The target is a helix-turn-helix protein from Bacillota, or possibly one domain of it, and the binder is a 120-residue nanobody. Every structure and outcome here is a computational prediction, and none comes from an assay.

Target sequence: MDLGHNILRLRERKKMTQQALERAARVPQSSISRIEKGTLGNPGIETVKRIATALEVTVNDLLEDSSSGGPSPAT

Starting nanobody: DVQLVESGGGLVQPGGSLRLSCAASGDTGDIFRMGWYRQAPGKQRELVATINIFGYTEYADSVKGRFTISRDNAKNTVYLQMNSLRPEDTAVYYCNARIQPSSGRIEDYWGQGTLVTVSS

The two are predicted to dock like this:
Amino acid sequence: MDLGHNILRLRERKKMTQQALERAARVPQSSISRIEKGTLGNPGIETVKRIATALEVTVNDLLEDSSSGGPSPAT
Amino acid sequence: DVQLVESGGGLVQPGGSLRLSCAASGDTGDIFRMGWYRQAPGKQRELVATINIFGYTEYADSVKGRFTISRDNAKNTVYLQMNSLRPEDTAVYYCNARIQPSSGRIEDYWGQGTLVTVSS
């Protein structure tokens, strides 16, 4: 879920279609679509690395549920 | 530190060719994309061509079919083959790279520029 949402958000921020990302990452568009929809469980690490490189972010940026959804710390 | 060093600029007649080179050196870490921008006198810097580590290229419309970007990953070097040069291609050409140094953030780095003059 977080991976697919992050890819969608970052791709749209760069104004890239899934087809453009396919070319930039050398990852089939069908795989990108399934990852974004959350219907492809556990994409391989190489696929994630290629997408991160094409979006010009780190793998951690794609995998990280950054500041949201975590346990609330005591204030 | 990261340095980009351009070479290959010069004076050429219309219809001629030049090949630009740019080598990235220093703490290059991960290089995501390299490319060329140009700035003519009195104009804003504009994209000419980019290539990412997987070979995906983009070109400005004004240079498509005349310019070819290529890269040598082993040397962290990008090349711009410029054919069928026109007077409007006259500009300072800047190498650009998007790089994450081993102990830094992903940032854009720029070379010093190399002058290309296309004149009769």
């Amino acid at each position: 879920m977080d991976l697919g949402h992050n890819i969608l958000r970052l791709r749209e921020r760069k104004k890239m279609t899934q087809q453009a990302l396919e070319r930039a990452a050398r990852v089939p568009q069908s795989s990108i679509s399934r990852i974004e929809k959350g219907t492809l469980g556990n994409p391989g690490i190489e696929t994630v690395k290629r997408i991160a490189t094409a979006l010009e972010v780190t793998v951690n940026d794609l995998l990280e549920d950054s500041s949201s959804g975590g346990p609330s710390p005591a204030t | 530190d990261v340095q980009l060093v351009e070479s290959g600029g010069g004076l050429v007649q219309p219809g001629g060719s030049l090949r630009l080179s740019c080598a990235a050196s220093g703490d290059t870490g991960d290089i995501f994309r390299m490319g060329w921008y140009r700035q003519a006198p009195g104009k804003q810097r504009e994209l000419v061509a980019t290539i990412n580590i997987f070979g995906y290229t983009e070109y400005a419309d004004s240079v498509k079919g005349r310019f070819t970007i290529s890269r040598d990953n082993a040397k962290n070097t990008v090349y711009l083959q410029m054919n069928s040069l026109r007077p409007e291609d006259t500009a300072v050409y800047y190498c650009n790279a998007r790089i994450q140094p081993s102990s830094g953030r992903i940032e854009d780095y720029w070379g010093q520029g190399t002058l290309v003059t296309v004149s009769s």

The site spans two helical stretches of the target and the loops that follow them. One side offers A20, R23, A24 and A25, then loop residue R26. The other offers K49, R50, A52, T53 and A54, then loop residues E56, V57 and T58.

Nanobody residues are numbered sequentially along the chain. In the starting model, CDR1's F32 rests on target T53 and E56, while R33 forms a salt bridge with E56. In CDR2, N52 hydrogen-bonds to the backbone of A24, Y56 lies against R23 and A24, and F54 touches A25, R26, R50 and T53. From CDR3, R98 makes a second salt bridge with E56, and I106 sits on V57 and T58.

Each trial modifies the best design so far, called the baseline.

## Trial 1: I106R

Relative to the baseline, I106R is predicted to disfavor complex formation. The original CDR3 isoleucine covers target V57 and T58, whereas the arginine variant has no reliable docked model. A long, charged side chain is probably a poor partner for the small nonpolar surface these residues offer. I106 stays.

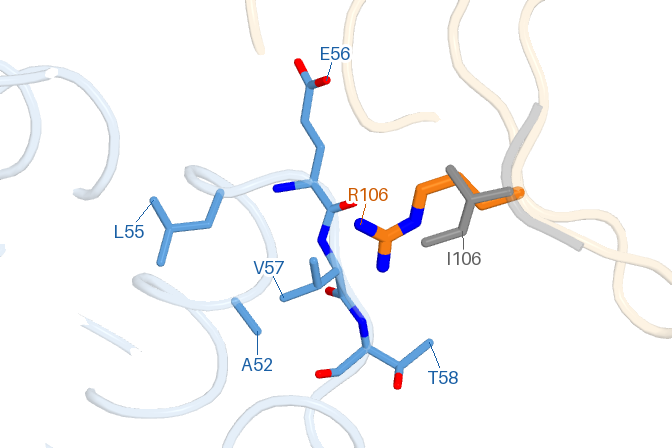
I106R laid onto the baseline's pose near target V57 and T58, with the old side chain gray, the new one orange and target residues blue. Only one of the repeated predictions is pictured each time, with dashes for its possible hydrogen bonds; only those that persist from model to model count as bonds in the text.

## Trial 2: N52E

Given N52E, the variant is expected to fall far short of the baseline in binding the target. N52 in CDR2 hydrogen-bonds to the backbone of target A24, and with glutamate the complex can no longer be placed confidently. Asparagine's amide can donate a hydrogen bond, while the longer, negatively charged glutamate normally only accepts them, which may explain the loss. N52 is kept.

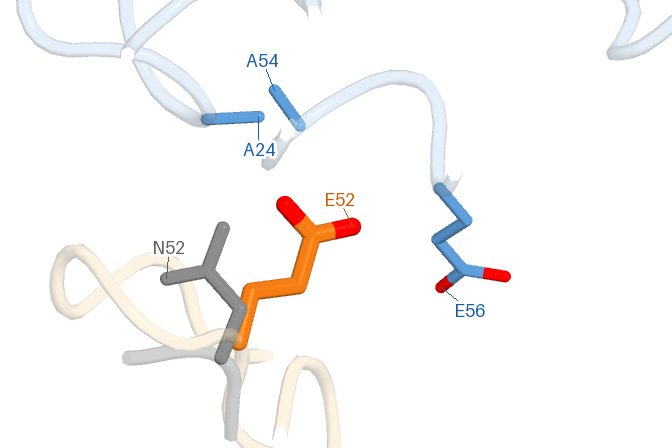
N52E overlaid on the baseline's pose, near target A24, A54 and E56.

## Trial 3: F54V and R98W

Under F54V and R98W, predicted affinity drops sharply. Valine has much less surface than the CDR2 phenylalanine that spans target A25, R26, R50 and T53. Tryptophan in CDR3 cannot reproduce R98's salt bridge with E56. No dependable pose emerges, and either substitution could be responsible, so both are discarded.

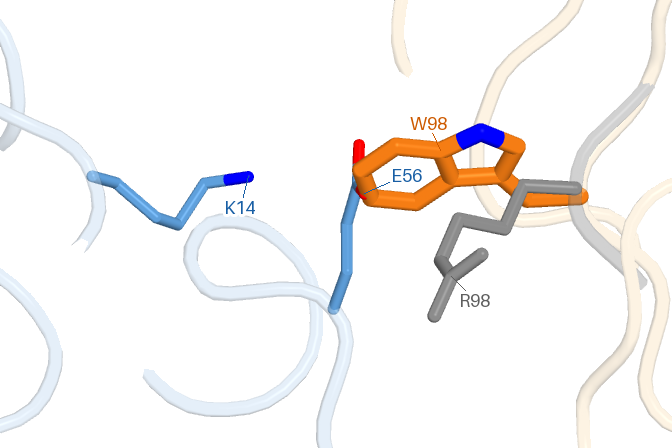
R98W superimposed on the baseline's pose, with target K14 and E56.

## Trial 4: R33H and Y56H

Following R33H and Y56H, the nanobody is predicted to bind much less tightly. Histidine is shorter than arginine and mostly neutral, so it is unlikely to preserve R33's salt bridge with target E56. It also offers a smaller ring than the binder's Y56 lays against R23 and A24. With the docking uncertain, the two effects cannot be separated, and the baseline stands.

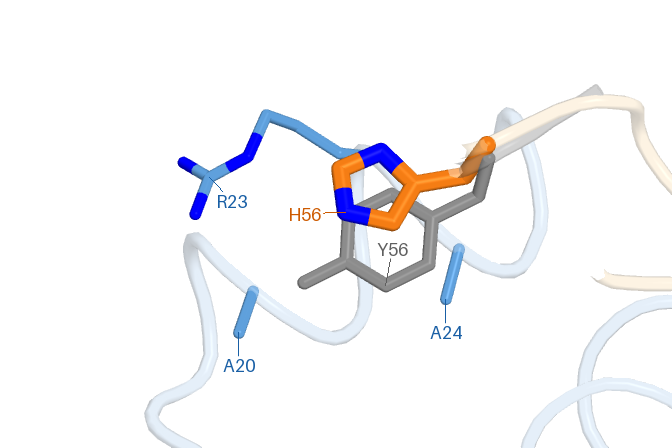
Y56H laid onto the baseline's pose beside target A20, R23 and A24.

## Trial 5: F54D and Y56F

Together, F54D and Y56F seem to strongly disfavor the modelled complex. Y56F keeps the ring that meets target R23 and A24 and loses only a hydroxyl. F54D is more drastic, replacing a broad nonpolar contact with a small charged group. Although target R26 and R50 might look like partners for aspartate, no convincing pose results, and the pair is dropped.

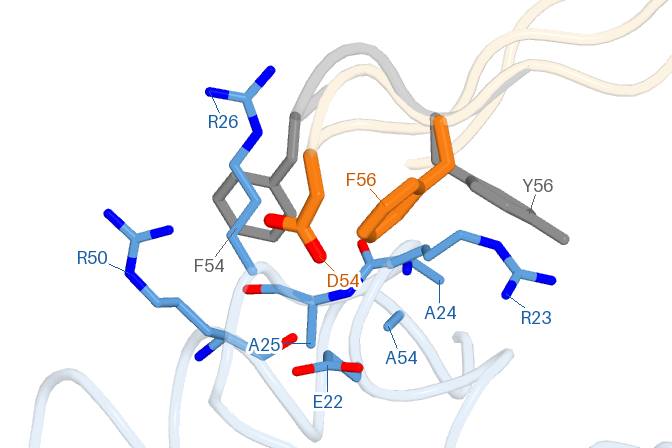
F54D and Y56F overlaid on the baseline's pose, near target R23, A24, A25, R26 and R50.

## Trial 6: R33F and Y56F

With R33F and Y56F, expected binding falls well below the baseline's. Phenylalanine at 33 removes a positive charge that pairs with target E56, and the variant cannot be docked with confidence. The missing salt bridge is a plausible cause. However, Y56F has now appeared in two unfavorable pairs, so its lost hydroxyl cannot be assumed harmless. Neither is retained.

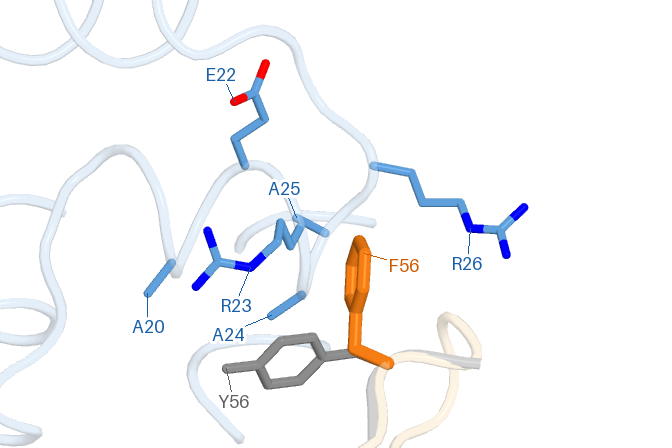
Y56F superimposed on the baseline's pose, with target A20, R23 and A24.

## Trial 7: D30Y and F32I

Under D30Y and F32I, predicted affinity goes up. In CDR1, D30 has no consistent contact with the target, but tyrosine reaches T53 and lies against it. Isoleucine at 32 keeps the phenylalanine's contacts with T53 and E56, so that job does not require a ring. The added tyrosine contact is an appealing explanation, though a better fit at 32 could also contribute. Both substitutions enter the baseline.

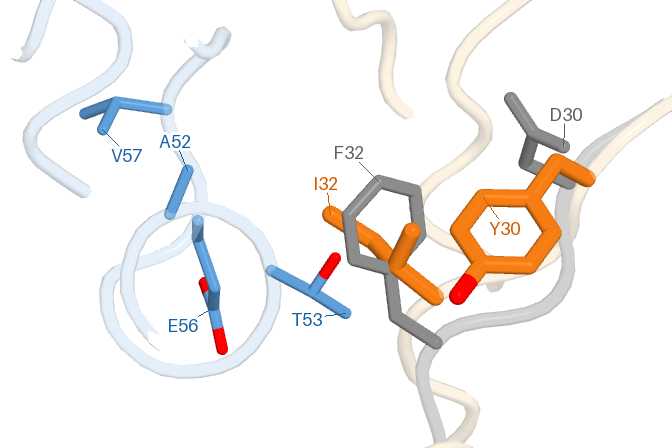
D30Y and F32I beside target A52, T53, E56 and V57.

## Trial 8: I32N and F54G

After I32N and F54G, the binder is expected to hold the target far more weakly. Asparagine puts a polar group where isoleucine covers target T53 and E56. Glycine removes the entire side chain that spans A25, R26, R50 and T53. Stripping nonpolar surface from two neighbors of T53 probably explains why no trustworthy pose remains. The baseline keeps I32 and F54.

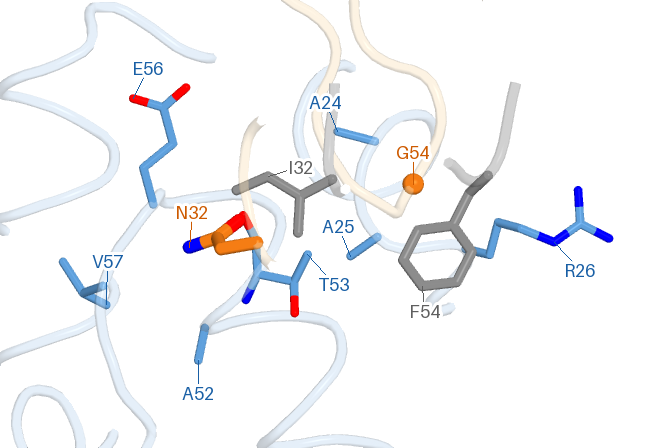
I32N and F54G near target A25, R26, T53 and E56.

## Trial 9: Q100E

Compared with the baseline, Q100E is predicted to favor complex formation. The CDR3 glutamine only grazes target T58, while glutamate sits against it and forms a salt bridge with K49. The binder's Y30 gains a contact with K49 as well.

Glutamine and glutamate are almost the same size, so the gain most likely comes from charge. The salt bridge may also hold the lysine where the tyrosine can meet it. E100 is carried forward.

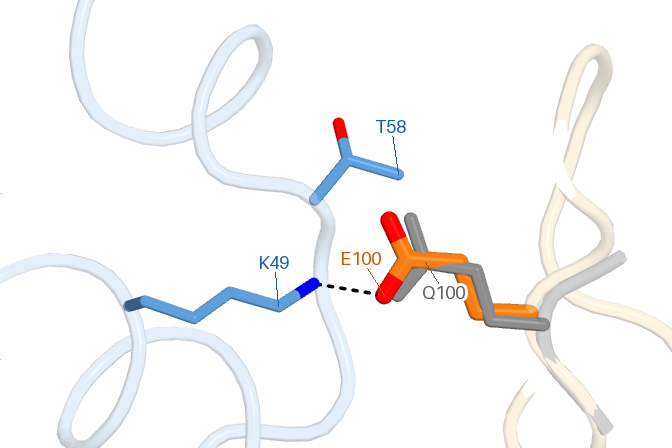
Q100E with target K49 and T58.

## Trial 10: Y30E and N52L

Given Y30E and N52L, the variant is expected to trail the baseline by a wide margin. Glutamate at 30 could in principle pair with target K49, but it gives up the ring that covers K49 and T53. Leucine is close to asparagine in size, yet its side chain cannot hydrogen-bond to A24's backbone. The pose is unresolved, either loss may matter, and both substitutions are set aside.

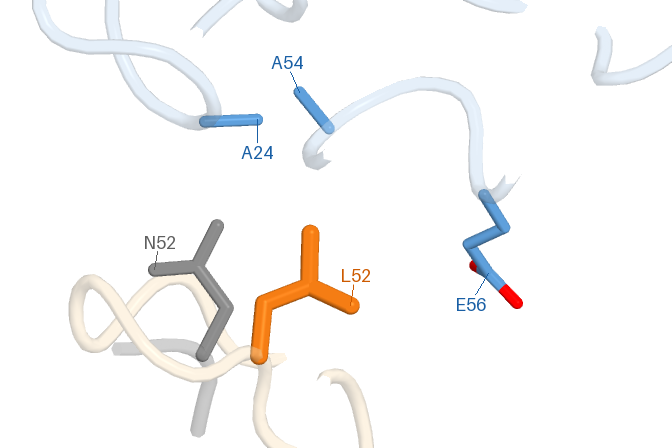
N52L near target A24, A54 and E56.

## Trial 11: F54S and E100Q

With F54S and E100Q, predicted affinity falls steeply, and no credible pose is found. Returning to glutamine removes the charge that pairs with target K49, undoing the gain from trial 9. Earlier designs dock with Q100, though, which suggests that serine adds a cost of its own. It is too small to cover F54's patch between A25 and T53. The baseline is unchanged.

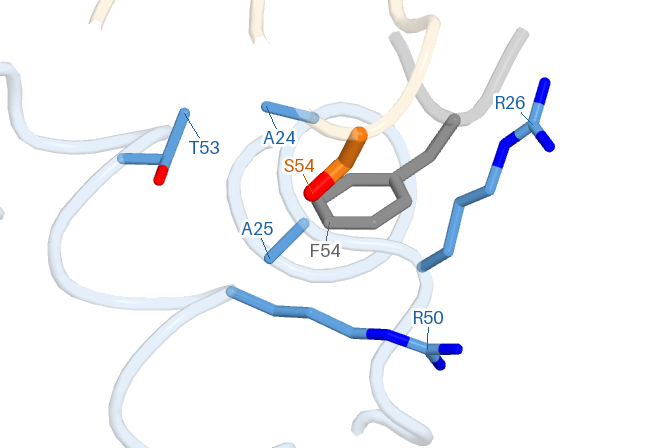
F54S with target A24, A25, R26, R50 and T53.

## Trial 12: I32M and P101N

Following I32M and P101N, the nanobody is predicted to bind more tightly. Methionine touches the same target residues as isoleucine, T53 and E56, and neither proline nor asparagine at 101 makes a lasting contact. The contacts therefore do not explain the gain. Flexible methionine might fit more snugly, or removing proline might let CDR3 settle differently. Both join the baseline.

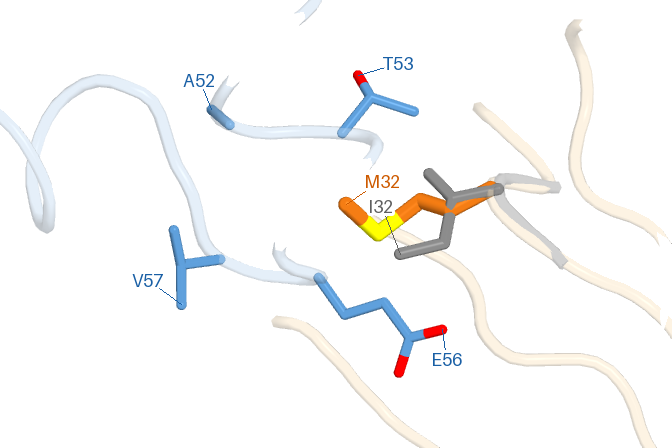
I32M beside target A52, T53, E56 and V57.

## Trial 13: I106M

Relative to the baseline, I106M appears to strongly disfavor the computed complex. Isoleucine contacts both target V57 and T58, but methionine keeps only T58. The binder's R98 also stops packing against E56. Both side chains are hydrophobic, so shape is the likely issue: branched isoleucine may fill this spot while helping to support its CDR3 neighbor. I106 remains.

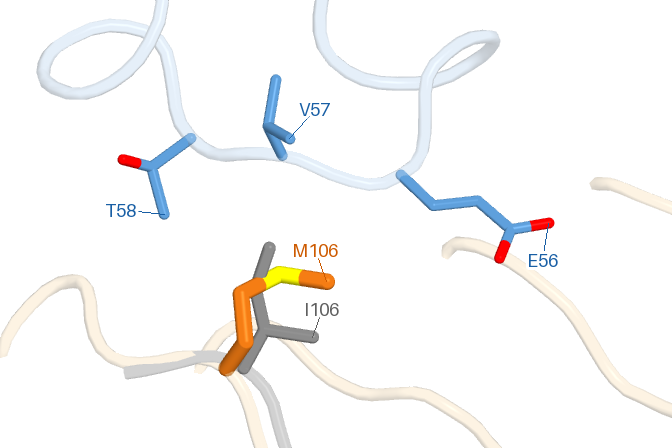
I106M with target E56, V57 and T58.

## Trial 14: Y56N

Given Y56N, the variant is expected to fall short of the baseline. Asparagine still touches target R23 and A24, just as tyrosine does, so the identity of the partners does not account for the decline. A broad ring probably covers the alanine and the arginine's long side chain better than a small amide can. The binder keeps Y56.

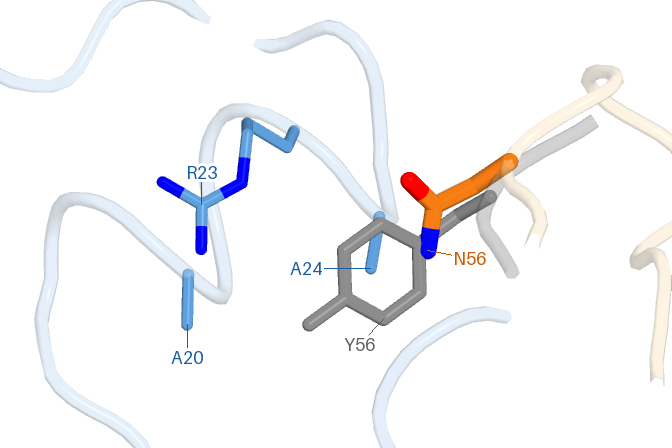
Y56N beside target A20, R23 and A24.

## Trial 15: M32V and F54L

Under M32V and F54L, computed affinity goes down substantially. Both positions stay hydrophobic, but valine has less reach than the methionine on target T53 and E56, and leucine lacks F54's flat ring. The variant has no well-defined pose. Nonpolar character alone seems insufficient at one or both positions, and neither substitution is adopted.

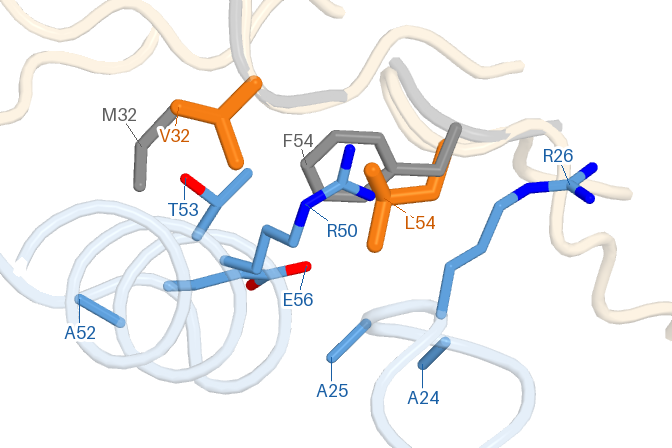
M32V and F54L laid onto the baseline's pose, near target A25, R26, R50, T53 and E56.

## Trial 16: I53K

Following I53K, predicted binding is much weaker. The CDR2 isoleucine only brushes target T53, yet with lysine the docking becomes unreliable. So small a contact hardly explains the effect. I53 may help shape the loop between N52 and F54, or the new charge may be unwelcome near target K49 and R50. I53 is retained.

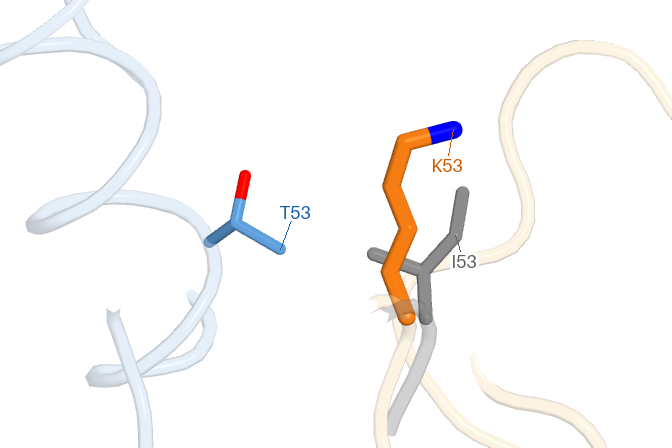
I53K overlaid on the baseline's pose next to target T53.

## Trial 17: R33K and I106F

In combination, R33K and I106F are predicted to strongly disfavor complex formation. Lysine preserves the salt bridge with target E56, and phenylalanine touches E56 in addition to V57 and T58. However, the binder's R98 loses its packing against E56, as it does with I106M. The larger ring may crowd that arrangement, or lysine may be an imperfect stand-in for arginine. Despite the extra contact, the pair is not kept.

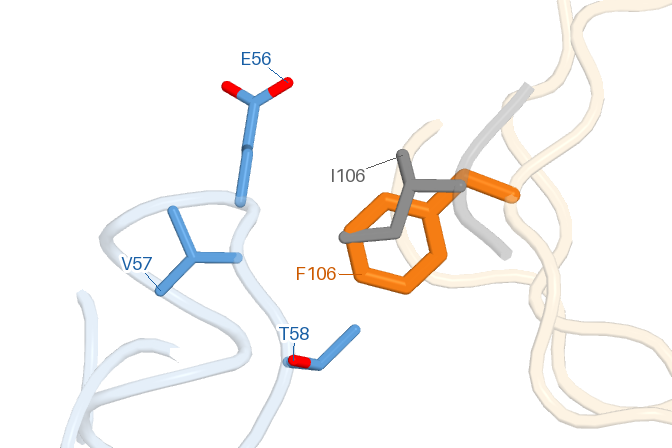
I106F with target E56, V57 and T58.

## What the target wants from a binder

The best design overall comes from trial 12 and differs from the start by D30Y, F32M, Q100E and P101N. Its predicted binding is far better than the starting nanobody's, and its interface is modelled with confidence.

Final nanobody: DVQLVESGGGLVQPGGSLRLSCAASGDTGYIMRMGWYRQAPGKQRELVATINIFGYTEYADSVKGRFTISRDNAKNTVYLQMNSLRPEDTAVYYCNARIENSSGRIEDYWGQGTLVTVSS

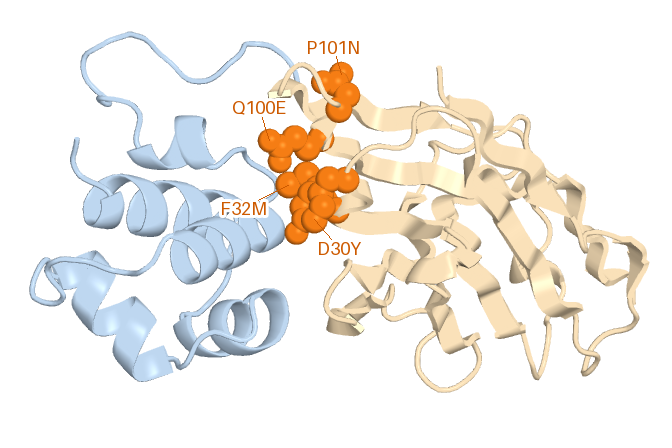
The whole final complex, with the target pale blue, the binder pale orange and side chains that differ from the start as orange spheres.

The predictions favor broad, nonpolar cover around target T53. Binder Y30 lies on K49 and T53 and, in the final model, also hydrogen-bonds to T53. Position 32 accommodates phenylalanine, isoleucine or methionine, with methionine in the best design. F54 spans both sides of the site and makes a backbone hydrogen bond to R26. Every variant replacing it fares much worse, although each carries a second substitution.

They also favor well-placed polar partners: R33 and R98 for target E56, E100 for K49, and the short amide of N52 for the backbone of A24. At the edges, the models prefer tyrosine at binder position 56 against R23 and A24, and branched isoleucine at 106 against V57 and T58.

The changes to avoid, on these predictions, are shrinking the aromatic residues, removing salt-bridge partners, and adding charge at binder positions 52, 53 or 106. Even a hydrophobic replacement at 106 can be costly, so a substitution's effect on its neighbors deserves as much attention as its own contacts.